The antibody Fv covered a patch of helices and loops on a bacterial glutathione S-transferase domain protein, a surface where small and hydrophobic side chains lay among charged ones. All structures and binding changes described here came from computation rather than laboratory measurement.

Target sequence: MDEPIYKILADAAYEAAKSEGRFLGTSDDLRDGFIHFSAGHQVAETLAKHYAGQEDLVLLAIDPNRLGEALKWEESRGGDLFPHLYAPLDLDAIVAEAPLDLDDDNRHILPEGIA

Starting antibody: VH: EVKLHQSGAELVNPGASVKISCKAPGYTITGPFVEWVKQRPGHGLEWIGEIWPLIGDINYNEKFKDKATFTADTSSNTAYMQLSSLTSDDSAVYYCAKNVFIYWGQGTTVTVSS VL: DIELTQSPSSMYASLGERVTITCKASQDIYGLVNWFQQKPGKSPKTLIYHTDELMDGVPSRFSGSGSGQDYSLIISSLEFEDMGIYYCLQYLSKQSTFGGGTKLELK

Structure prediction before any mutation:
Amino acid sequence: MDEPIYKILADAAYEAAKSEGRFLGTSDDLRDGFIHFSAGHQVAETLAKHYAGQEDLVLLAIDPNRLGEALKWEESRGGDLFPHLYAPLDLDAIVAEAPLDLDDDNRHILPEGIA
Amino acid sequence: EVKLHQSGAELVNPGASVKISCKAPGYTITGPFVEWVKQRPGHGLEWIGEIWPLIGDINYNEKFKDKATFTADTSSNTAYMQLSSLTSDDSAVYYCAKNVFIYWGQGTTVTVSS
Amino acid sequence: DIELTQSPSSMYASLGERVTITCKASQDIYGLVNWFQQKPGKSPKTLIYHTDELMDGVPSRFSGSGSGQDYSLIISSLEFEDMGIYYCLQYLSKQSTFGGGTKLELK
Repeated sequence: MDEPIYKILADAAYEAAKSEGRFLGTSDDLRDGFIHFSAGHQVAETLAKHYAGQEDLVLLAIDPNRLGEALKWEESRGGDLFPHLYAPLDLDAIVAEAPLDLDDDNRHILPEGIA
Repeated sequence: EVKLHQSGAELVNPGASVKISCKAPGYTITGPFVEWVKQRPGHGLEWIGEIWPLIGDINYNEKFKDKATFTADTSSNTAYMQLSSLTSDDSAVYYCAKNVFIYWGQGTTVTVSS
Repeated sequence: DIELTQSPSSMYASLGERVTITCKASQDIYGLVNWFQQKPGKSPKTLIYHTDELMDGVPSRFSGSGSGQDYSLIISSLEFEDMGIYYCLQYLSKQSTFGGGTKLELK
């Protein structure tokens, strides 16, 4: 089985997506023309760099096998490959969700098996 | 900067078809959507529909379902809209847009002769 | 379908005036709203996407706000170049819809 890929999302954005059964992307995703995901090992850094201290976030685990050829692994800043989806995300591809609560040091608490 | 370029103006006879192209030189057309919009003279913007070029998912406005056909050619990095069975009501400027209407083409004027 | 009602349909305003154009949706659209400017004979130009995200190169006198069903485009100090027609669009549903437009003219 291929490892899940992950999306960090505001709770309100996830509610919008659930009302229509699909997710078109965050404002950054729309500007860039694809949905940004993280591999499991990339989640902690993404949270620290882009979401530090933010509340009301959810972590979505996605089955990359449900995304087909629209999923591409492409170089991003820093030279690492990141998963990019050139399509709407069908919510049927989500296999798990977990809240991203903050600990006493204002860092997000990750589910087991991701870090 | 994403720049969408559309094919040139068309003067056509009633009952004919026309095919409008939309491409983004230097970028792939495989973003979330390529959208198509109609604007008749003196009227507002009217959504025709959208195509997801990579896998061919298409959503038409019901009003245009029998009028417009969307295709895309990833090898030429070009999206197309064909308008069929043209009447004077089809005389308009047609726009393509991308990334959920963040970027717009320059428009293609279609004039159906009386 | 999700209907968007723009108000006003047209208006006159003076240079330097604060202008507010509203867009009311028939249901909650979760901030999935874009705003466009169209000058005579030109294609639409995106000013703001996702409620309040200003496009690069758009003057900072433009801003967007709103939530739920109610959204606004604001021009803090009107300039001559701001004349034209303004449209909102919702993209929550698979059937995107435009507002009817607001024509902005100088007094």

Antibody residues carry HC (heavy chain) or LC (light chain), and unprefixed residues belong to the target. Numbering runs sequentially along each chain, not by an antibody scheme. Each candidate was built on and compared with the template, the best design up to that point.

## Candidate 1

With HC Asn59→Arg and HC Asn99→Asp, predicted binding was far worse than the template's. HC Asn99, in CDR-H3, had hydrogen-bonded to the Leu30 backbone, while HC Asn59 had grazed Arg22. The candidate could not be placed confidently, so its contacts were unknown. Aspartate lacks asparagine's hydrogen-bond donor, and arginine might have repelled Arg22.

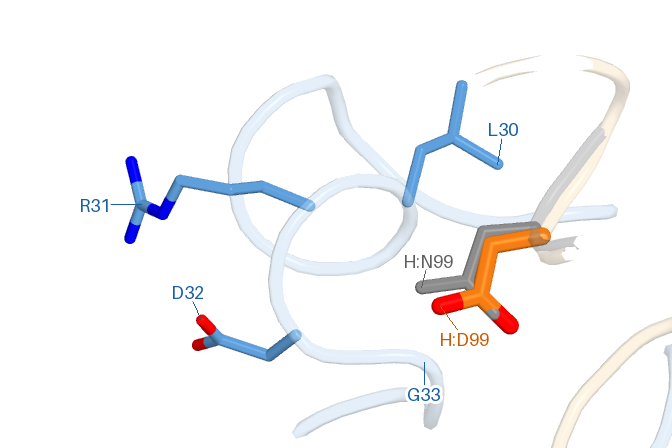
HC Asn99→Asp near Leu30, Arg31, Asp32 and Gly33, with the candidate laid onto the template's pose (old side chain gray, new orange, target residues blue). These views use one predicted model apiece and draw its polar contacts as dashes; the text goes by what most predictions agree on, which may be fewer bonds.

## Candidate 2

LC Tyr30→Glu with LC Tyr91→Met read as a large loss in predicted affinity. The tyrosines had rested on Glu15 and Ala16, and on Leu30, respectively. The glutamate hydrogen-bonded to Ser19 instead, and the methionine found no steady partner. The pose shifted, and Arg22 traded its salt bridge with HC Glu50 for one with HC Asp57. Removing both rings may have unseated the light chain.

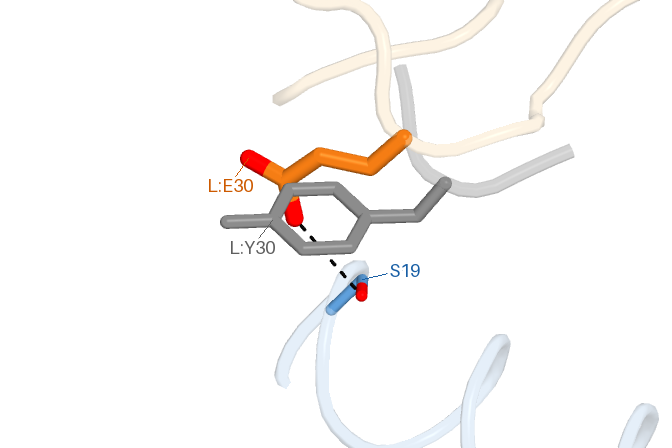
LC Tyr30→Glu beside Ser19, with the template laid onto the new pose.

## Candidate 3

With LC Tyr30→Trp and LC Leu92→Tyr, computed affinity came out behind the template's. The tryptophan kept Glu15 and Ala16 and added Ser19. In CDR-L3, LC Tyr92 retained the leucine's Glu20 contact, gave up Ala16 and hydrogen-bonded to Ser19. These richer contacts did not explain the decline.

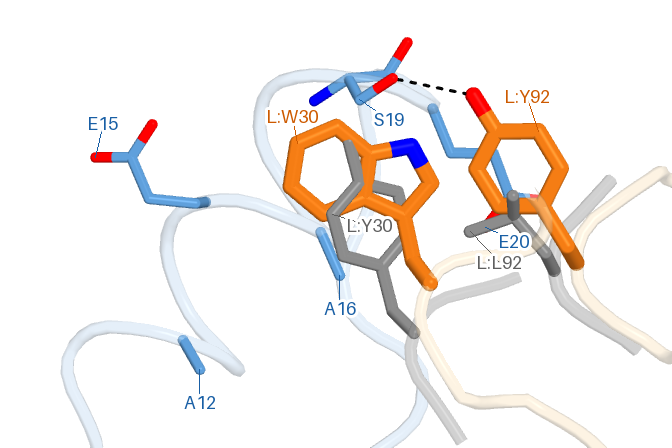
LC Tyr30→Trp and LC Leu92→Tyr with Ala12, Glu15, Ala16, Ser19 and Glu20.

## Candidate 4

Checked in silico, HC Ile55→Leu with LC Tyr30→Glu looked like a major downgrade. The leucine gained packing on Ala87. The glutamate hydrogen-bonded to the Ala16 backbone but left Glu15, and both the HC Glu50 salt bridge and the CDR-L2 contacts with Ser27 weakened or vanished. Both candidates carrying LC Glu30 fared badly, suggesting that an acid was poorly suited to a site near Glu15.

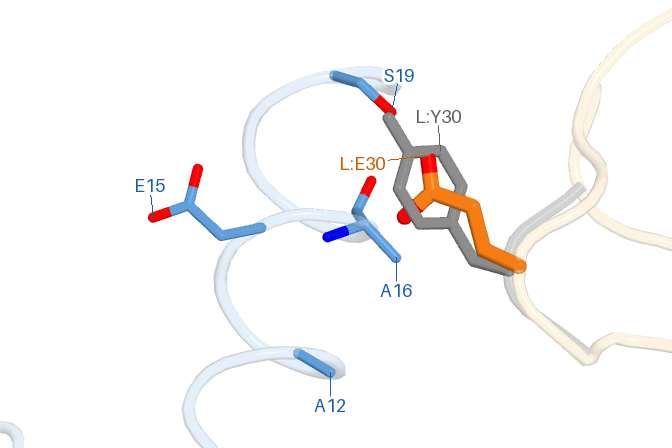
LC Tyr30→Glu with Ala12, Glu15, Ala16 and Ser19.

## Candidate 5

The HC Asp57→Glu candidate was predicted to be a weaker binder than the template. The aspartate had lacked a steady contact, whereas the longer glutamate formed a salt bridge with Arg22. However, HC Glu50 lost its own bridge, and Arg22 now lay close to the similarly charged LC Lys94. The new ion pair apparently just displaced an existing one.

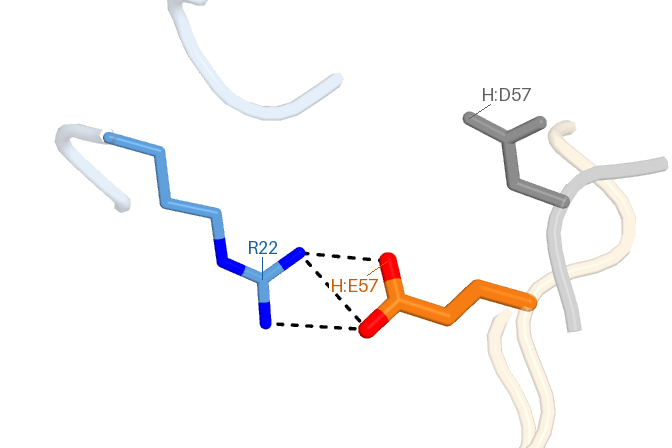
HC Asp57→Glu beside Arg22.

## Candidate 6

Following HC Gly31→Asn and HC Pro32→Gly, predicted affinity decreased. The asparagine settled against Tyr86, which glycine had only brushed, but the proline's packing on Gly33 disappeared. So did the HC Glu50 salt bridge and the contacts of HC Asn99 and HC Ile102 with Leu30. Exchanging rigid proline for flexible glycine may have loosened CDR-H1.

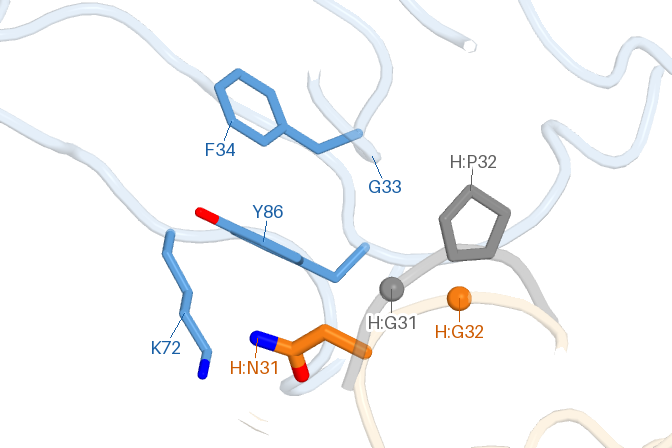
HC Gly31→Asn and HC Pro32→Gly with Gly33, Phe34, Lys72 and Tyr86.

## Candidate 7

With HC Ile102→Thr and LC His50→Arg, modelled binding fell far below the template's. The isoleucine had lain against Leu30 and the histidine against Ser27. No reliable pose emerged, leaving the cause open. Threonine offered Leu30 less hydrophobic surface, and a long, charged arginine may have been hard to accommodate.

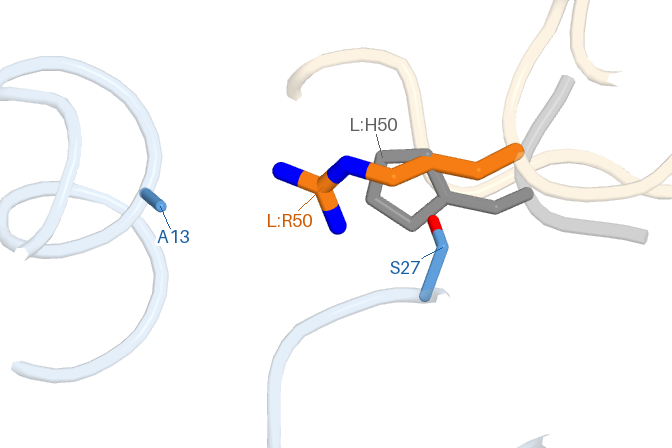
LC His50→Arg with Ala13 and Ser27.

## Candidate 8

HC Pro32→Gly with LC Leu92→Tyr amounted to a steep loss in computed affinity. The glycine only skimmed Gly33, while the tyrosine left Glu20 and hydrogen-bonded to Ser19. Arg22 again switched from HC Glu50 to HC Asp57, and packing on Ser27 was lost. Each substitution had now appeared in two unfavorable pairs, though never alone.

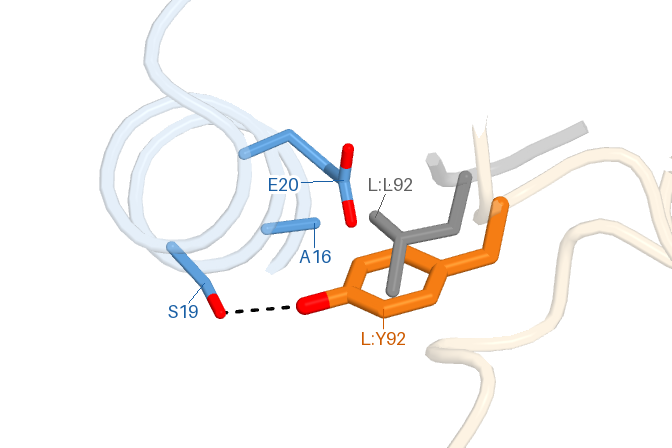
LC Leu92→Tyr with Ala16, Ser19 and Glu20.

## Candidate 9

With HC Trp52→Met, predicted affinity came out ahead of the template's. The tryptophan, in CDR-H2, had covered Ala87 and Pro88. Methionine kept Pro88, while HC Pro32 took over Ala87 and HC Tyr103 gained a hydrogen bond to the Arg31 backbone. A slimmer, flexible side chain plausibly let neighboring loops settle closer. This candidate became the template.

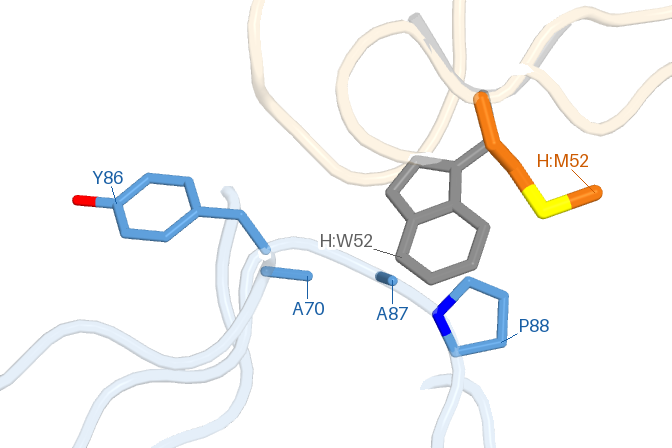
HC Trp52→Met with Ala70, Tyr86, Ala87 and Pro88.

## Candidate 10

In silico, HC Gly31→Thr with HC Ile102→Val looked like a downgrade. The threonine made no lasting contact, and valine, one carbon shorter than isoleucine, scarcely reached Leu30. HC Ile55 gained packing on Ala87, but that may not have offset the thinner cover over Leu30.

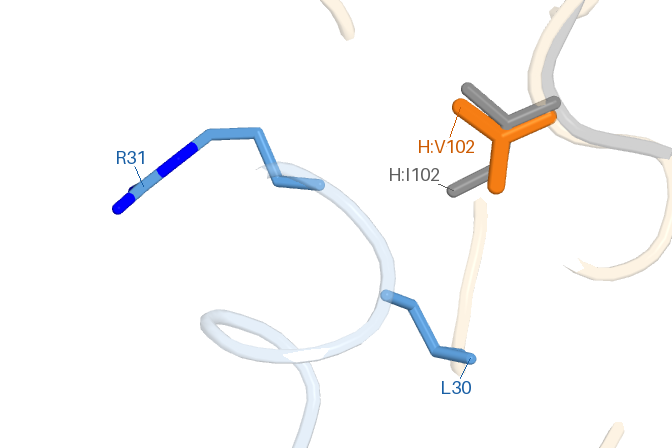
HC Ile102→Val with Leu30 and Arg31.

## Candidate 11

The candidate carrying LC Ser93→Tyr and LC Lys94→Arg was expected to bind far more weakly than the template. Both original residues had engaged Arg22, the serine through a backbone hydrogen bond and the lysine through packing. The new pose was too uncertain to interpret, although added bulk could have crowded this part of CDR-L3.

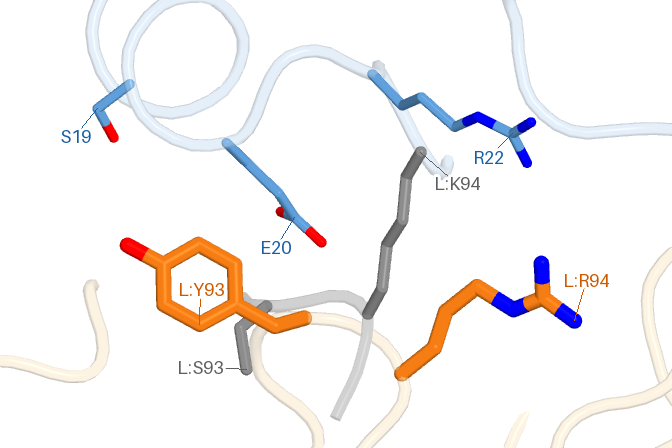
LC Ser93→Tyr and LC Lys94→Arg with Ser19, Glu20 and Arg22.

## Candidate 12

After HC Tyr27→Phe and LC Leu92→Pro, modelled affinity dropped sharply. Phenylalanine lacked the hydroxyl for the tyrosine's hydrogen bond to the Asp32 backbone. Proline kept Glu20 but lost Ala16, and LC Tyr30 moved from Glu15 toward Ser19. Either the missing bond or a constrained CDR-L3 backbone could have been responsible.

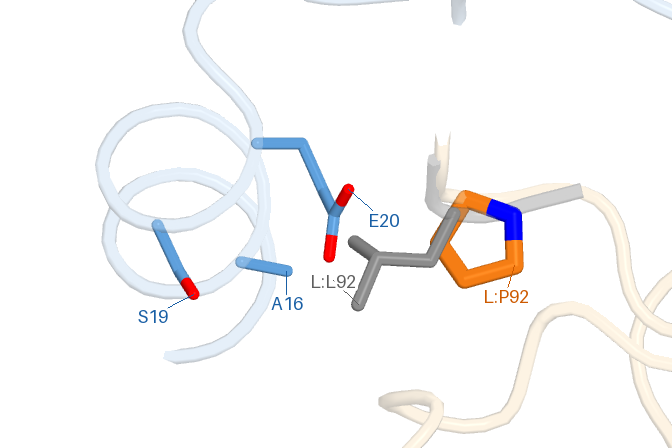
LC Leu92→Pro with Ala16, Ser19 and Glu20.

## Candidate 13

With HC Gly31→Tyr and HC Tyr103→Ser, predicted binding was about equal to the template's. Neither new residue held a steady contact. The HC Tyr103 bond to Arg31 disappeared, as did the contacts of HC Asn99 and HC Ile102 with Leu30, while HC Ile55 picked up Ala87. Why these losses cost so little was unclear. The template stayed unchanged.

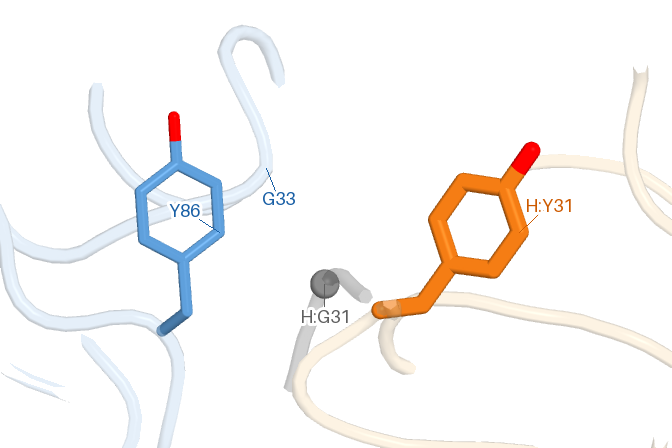
HC Gly31→Tyr with Gly33 and Tyr86.

## Candidate 14

HC Leu54→Met with HC Val100→Gln read as a gain in predicted affinity. The methionine kept the leucine's Ala70 contact and extended to Tyr86, while glutamine packed on Leu30 as valine had. HC Ile55 also reached Ala87, HC Asn99 added a hydrogen bond to the Arg31 backbone, and LC Tyr30 met Ser19. Longer, flexible side chains may have improved the fit, though their contributions could not be separated. Both were carried into the template.

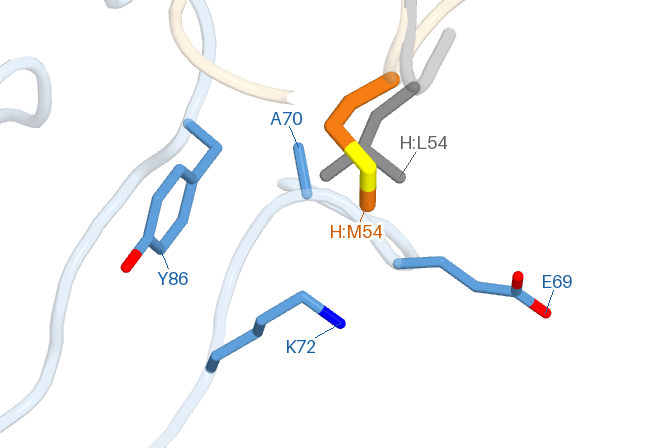
HC Leu54→Met with Glu69, Ala70, Lys72 and Tyr86.

## Candidate 15

With LC Leu32→His and LC Tyr49→Phe, computed affinity came out ahead of the template's. The histidine only brushed Leu24, as leucine had, along with Ala16. At framework position LC 49, tyrosine had by now packed only on Ser27, whereas phenylalanine also reached Leu30 and Arg31. LC His50 lost its Ser27 contact. Shedding the hydroxyl may have let the ring sit closer to the helix, but neither substitution was tested alone. The pair joined the template.

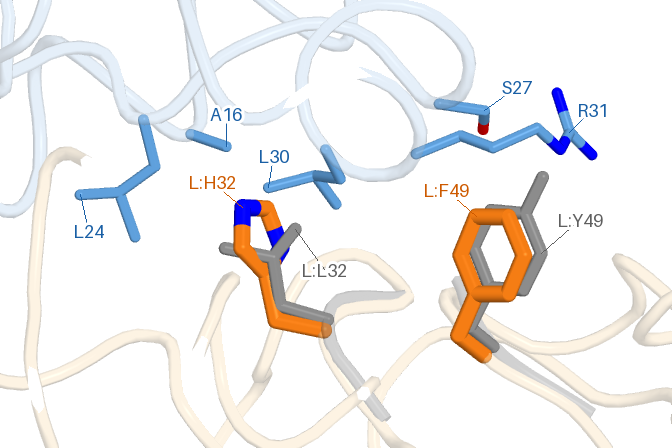
LC Tyr49→Phe and LC Leu32→His with Ala16, Leu24, Ser27, Leu30 and Arg31.

## Candidate 16

Checked computationally, HC Phe33→Trp with HC Asn99→Asp looked like a severe downgrade. Tryptophan added Leu30 to the phenylalanine's contacts with Leu24 and Pro88, but aspartate lost the hydrogen bonds to the Leu30 and Arg31 backbone. HC Pro32 also left Ala87. Together with candidate 1, this suggested that HC 99 needed a donor for backbone carbonyls, which a carboxylate cannot supply.

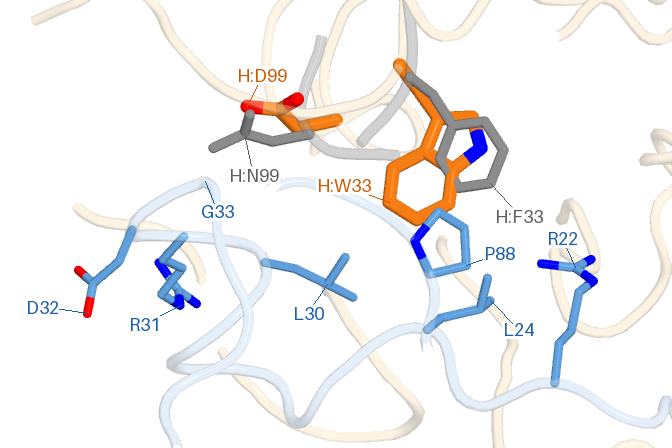
HC Phe33→Trp and HC Asn99→Asp with Arg22, Leu24, Leu30, Arg31, Asp32, Gly33 and Pro88.

## Candidate 17

The LC Glu53→Leu candidate was modelled as a weaker binder than the template. The glutamate, in CDR-L2, had hydrogen-bonded to Ser27 and formed a salt bridge with Arg31. Leucine could do neither and merely grazed both, and LC Phe49 slipped off Leu30. This single substitution pointed to a real preference for polar, probably acidic, chemistry here.

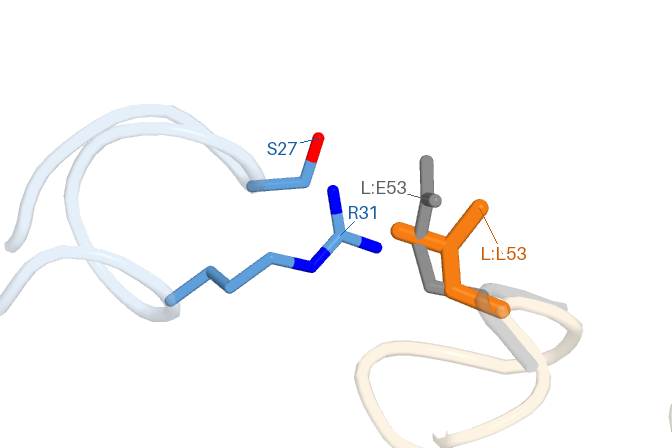
LC Glu53→Leu with Ser27 and Arg31.

## Candidate 18

Following HC Gly31→Arg and LC Lys94→Asp, expected affinity decreased. The arginine packed on Gly33 and Tyr86, which glycine had only skirted, and hydrogen-bonded to the Asp32 backbone. The aspartate, despite its complementary charge, hardly reached Arg22, where lysine had packed. Side-chain length may have mattered more than charge at LC 94.

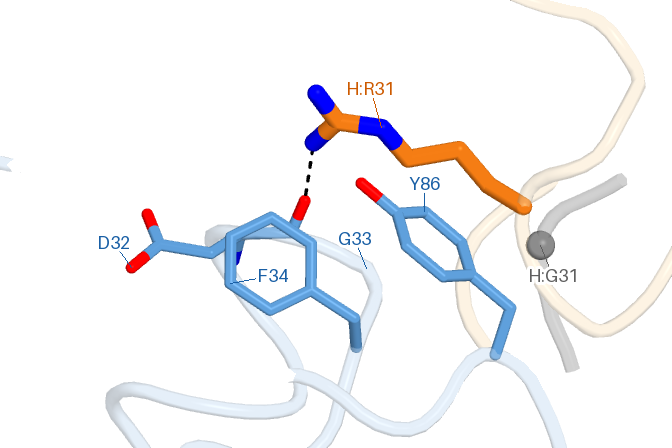
HC Gly31→Arg with Asp32, Gly33, Phe34 and Tyr86.

## What the predictions favored

The best design overall was candidate 15, combining HC Trp52→Met, HC Leu54→Met, HC Val100→Gln, LC Leu32→His and LC Tyr49→Phe. Its interface was modelled confidently, and its predicted binding was far better than the starting antibody's.

Final antibody: VH: EVKLHQSGAELVNPGASVKISCKAPGYTITGPFVEWVKQRPGHGLEWIGEIMPMIGDINYNEKFKDKATFTADTSSNTAYMQLSSLTSDDSAVYYCAKNQFIYWGQGTTVTVSS VL: DIELTQSPSSMYASLGERVTITCKASQDIYGHVNWFQQKPGKSPKTLIFHTDELMDGVPSRFSGSGSGQDYSLIISSLEFEDMGIYYCLQYLSKQSTFGGGTKLELK

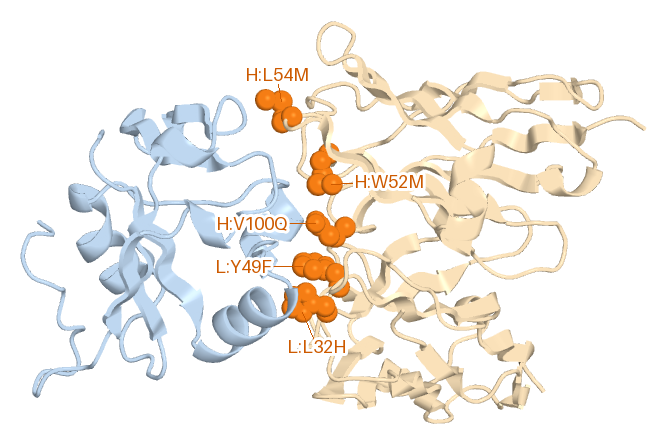
The final complex, with the target pale blue, the antibody pale orange and side chains that differ from the start as orange spheres.

The predictions favored surrounding Leu30 with packing from HC Gln100, HC Ile102, LC Phe49 and LC Tyr91, with the amide of HC Asn99 bonding to the adjacent backbone and an acid at LC 53 meeting Ser27 and Arg31. Across Ala70 and Tyr86 to Pro88, they favored flexible hydrophobic side chains at HC 52 and HC 54, supported by HC Pro32, HC Phe33 and HC Ile55. Along Ala16 to Arg22, they favored retaining LC Tyr30, LC Leu92, LC Ser93 and LC Lys94.

They disfavored leucine at LC 53 and glutamate at HC 57. On evidence from paired substitutions only, they also argued against acids at HC 99 or LC 30, glycine at HC 32, smaller residues at HC 102, and tyrosine or proline at LC 92. New contacts alone were a poor guide, since they often came at the expense of existing ones.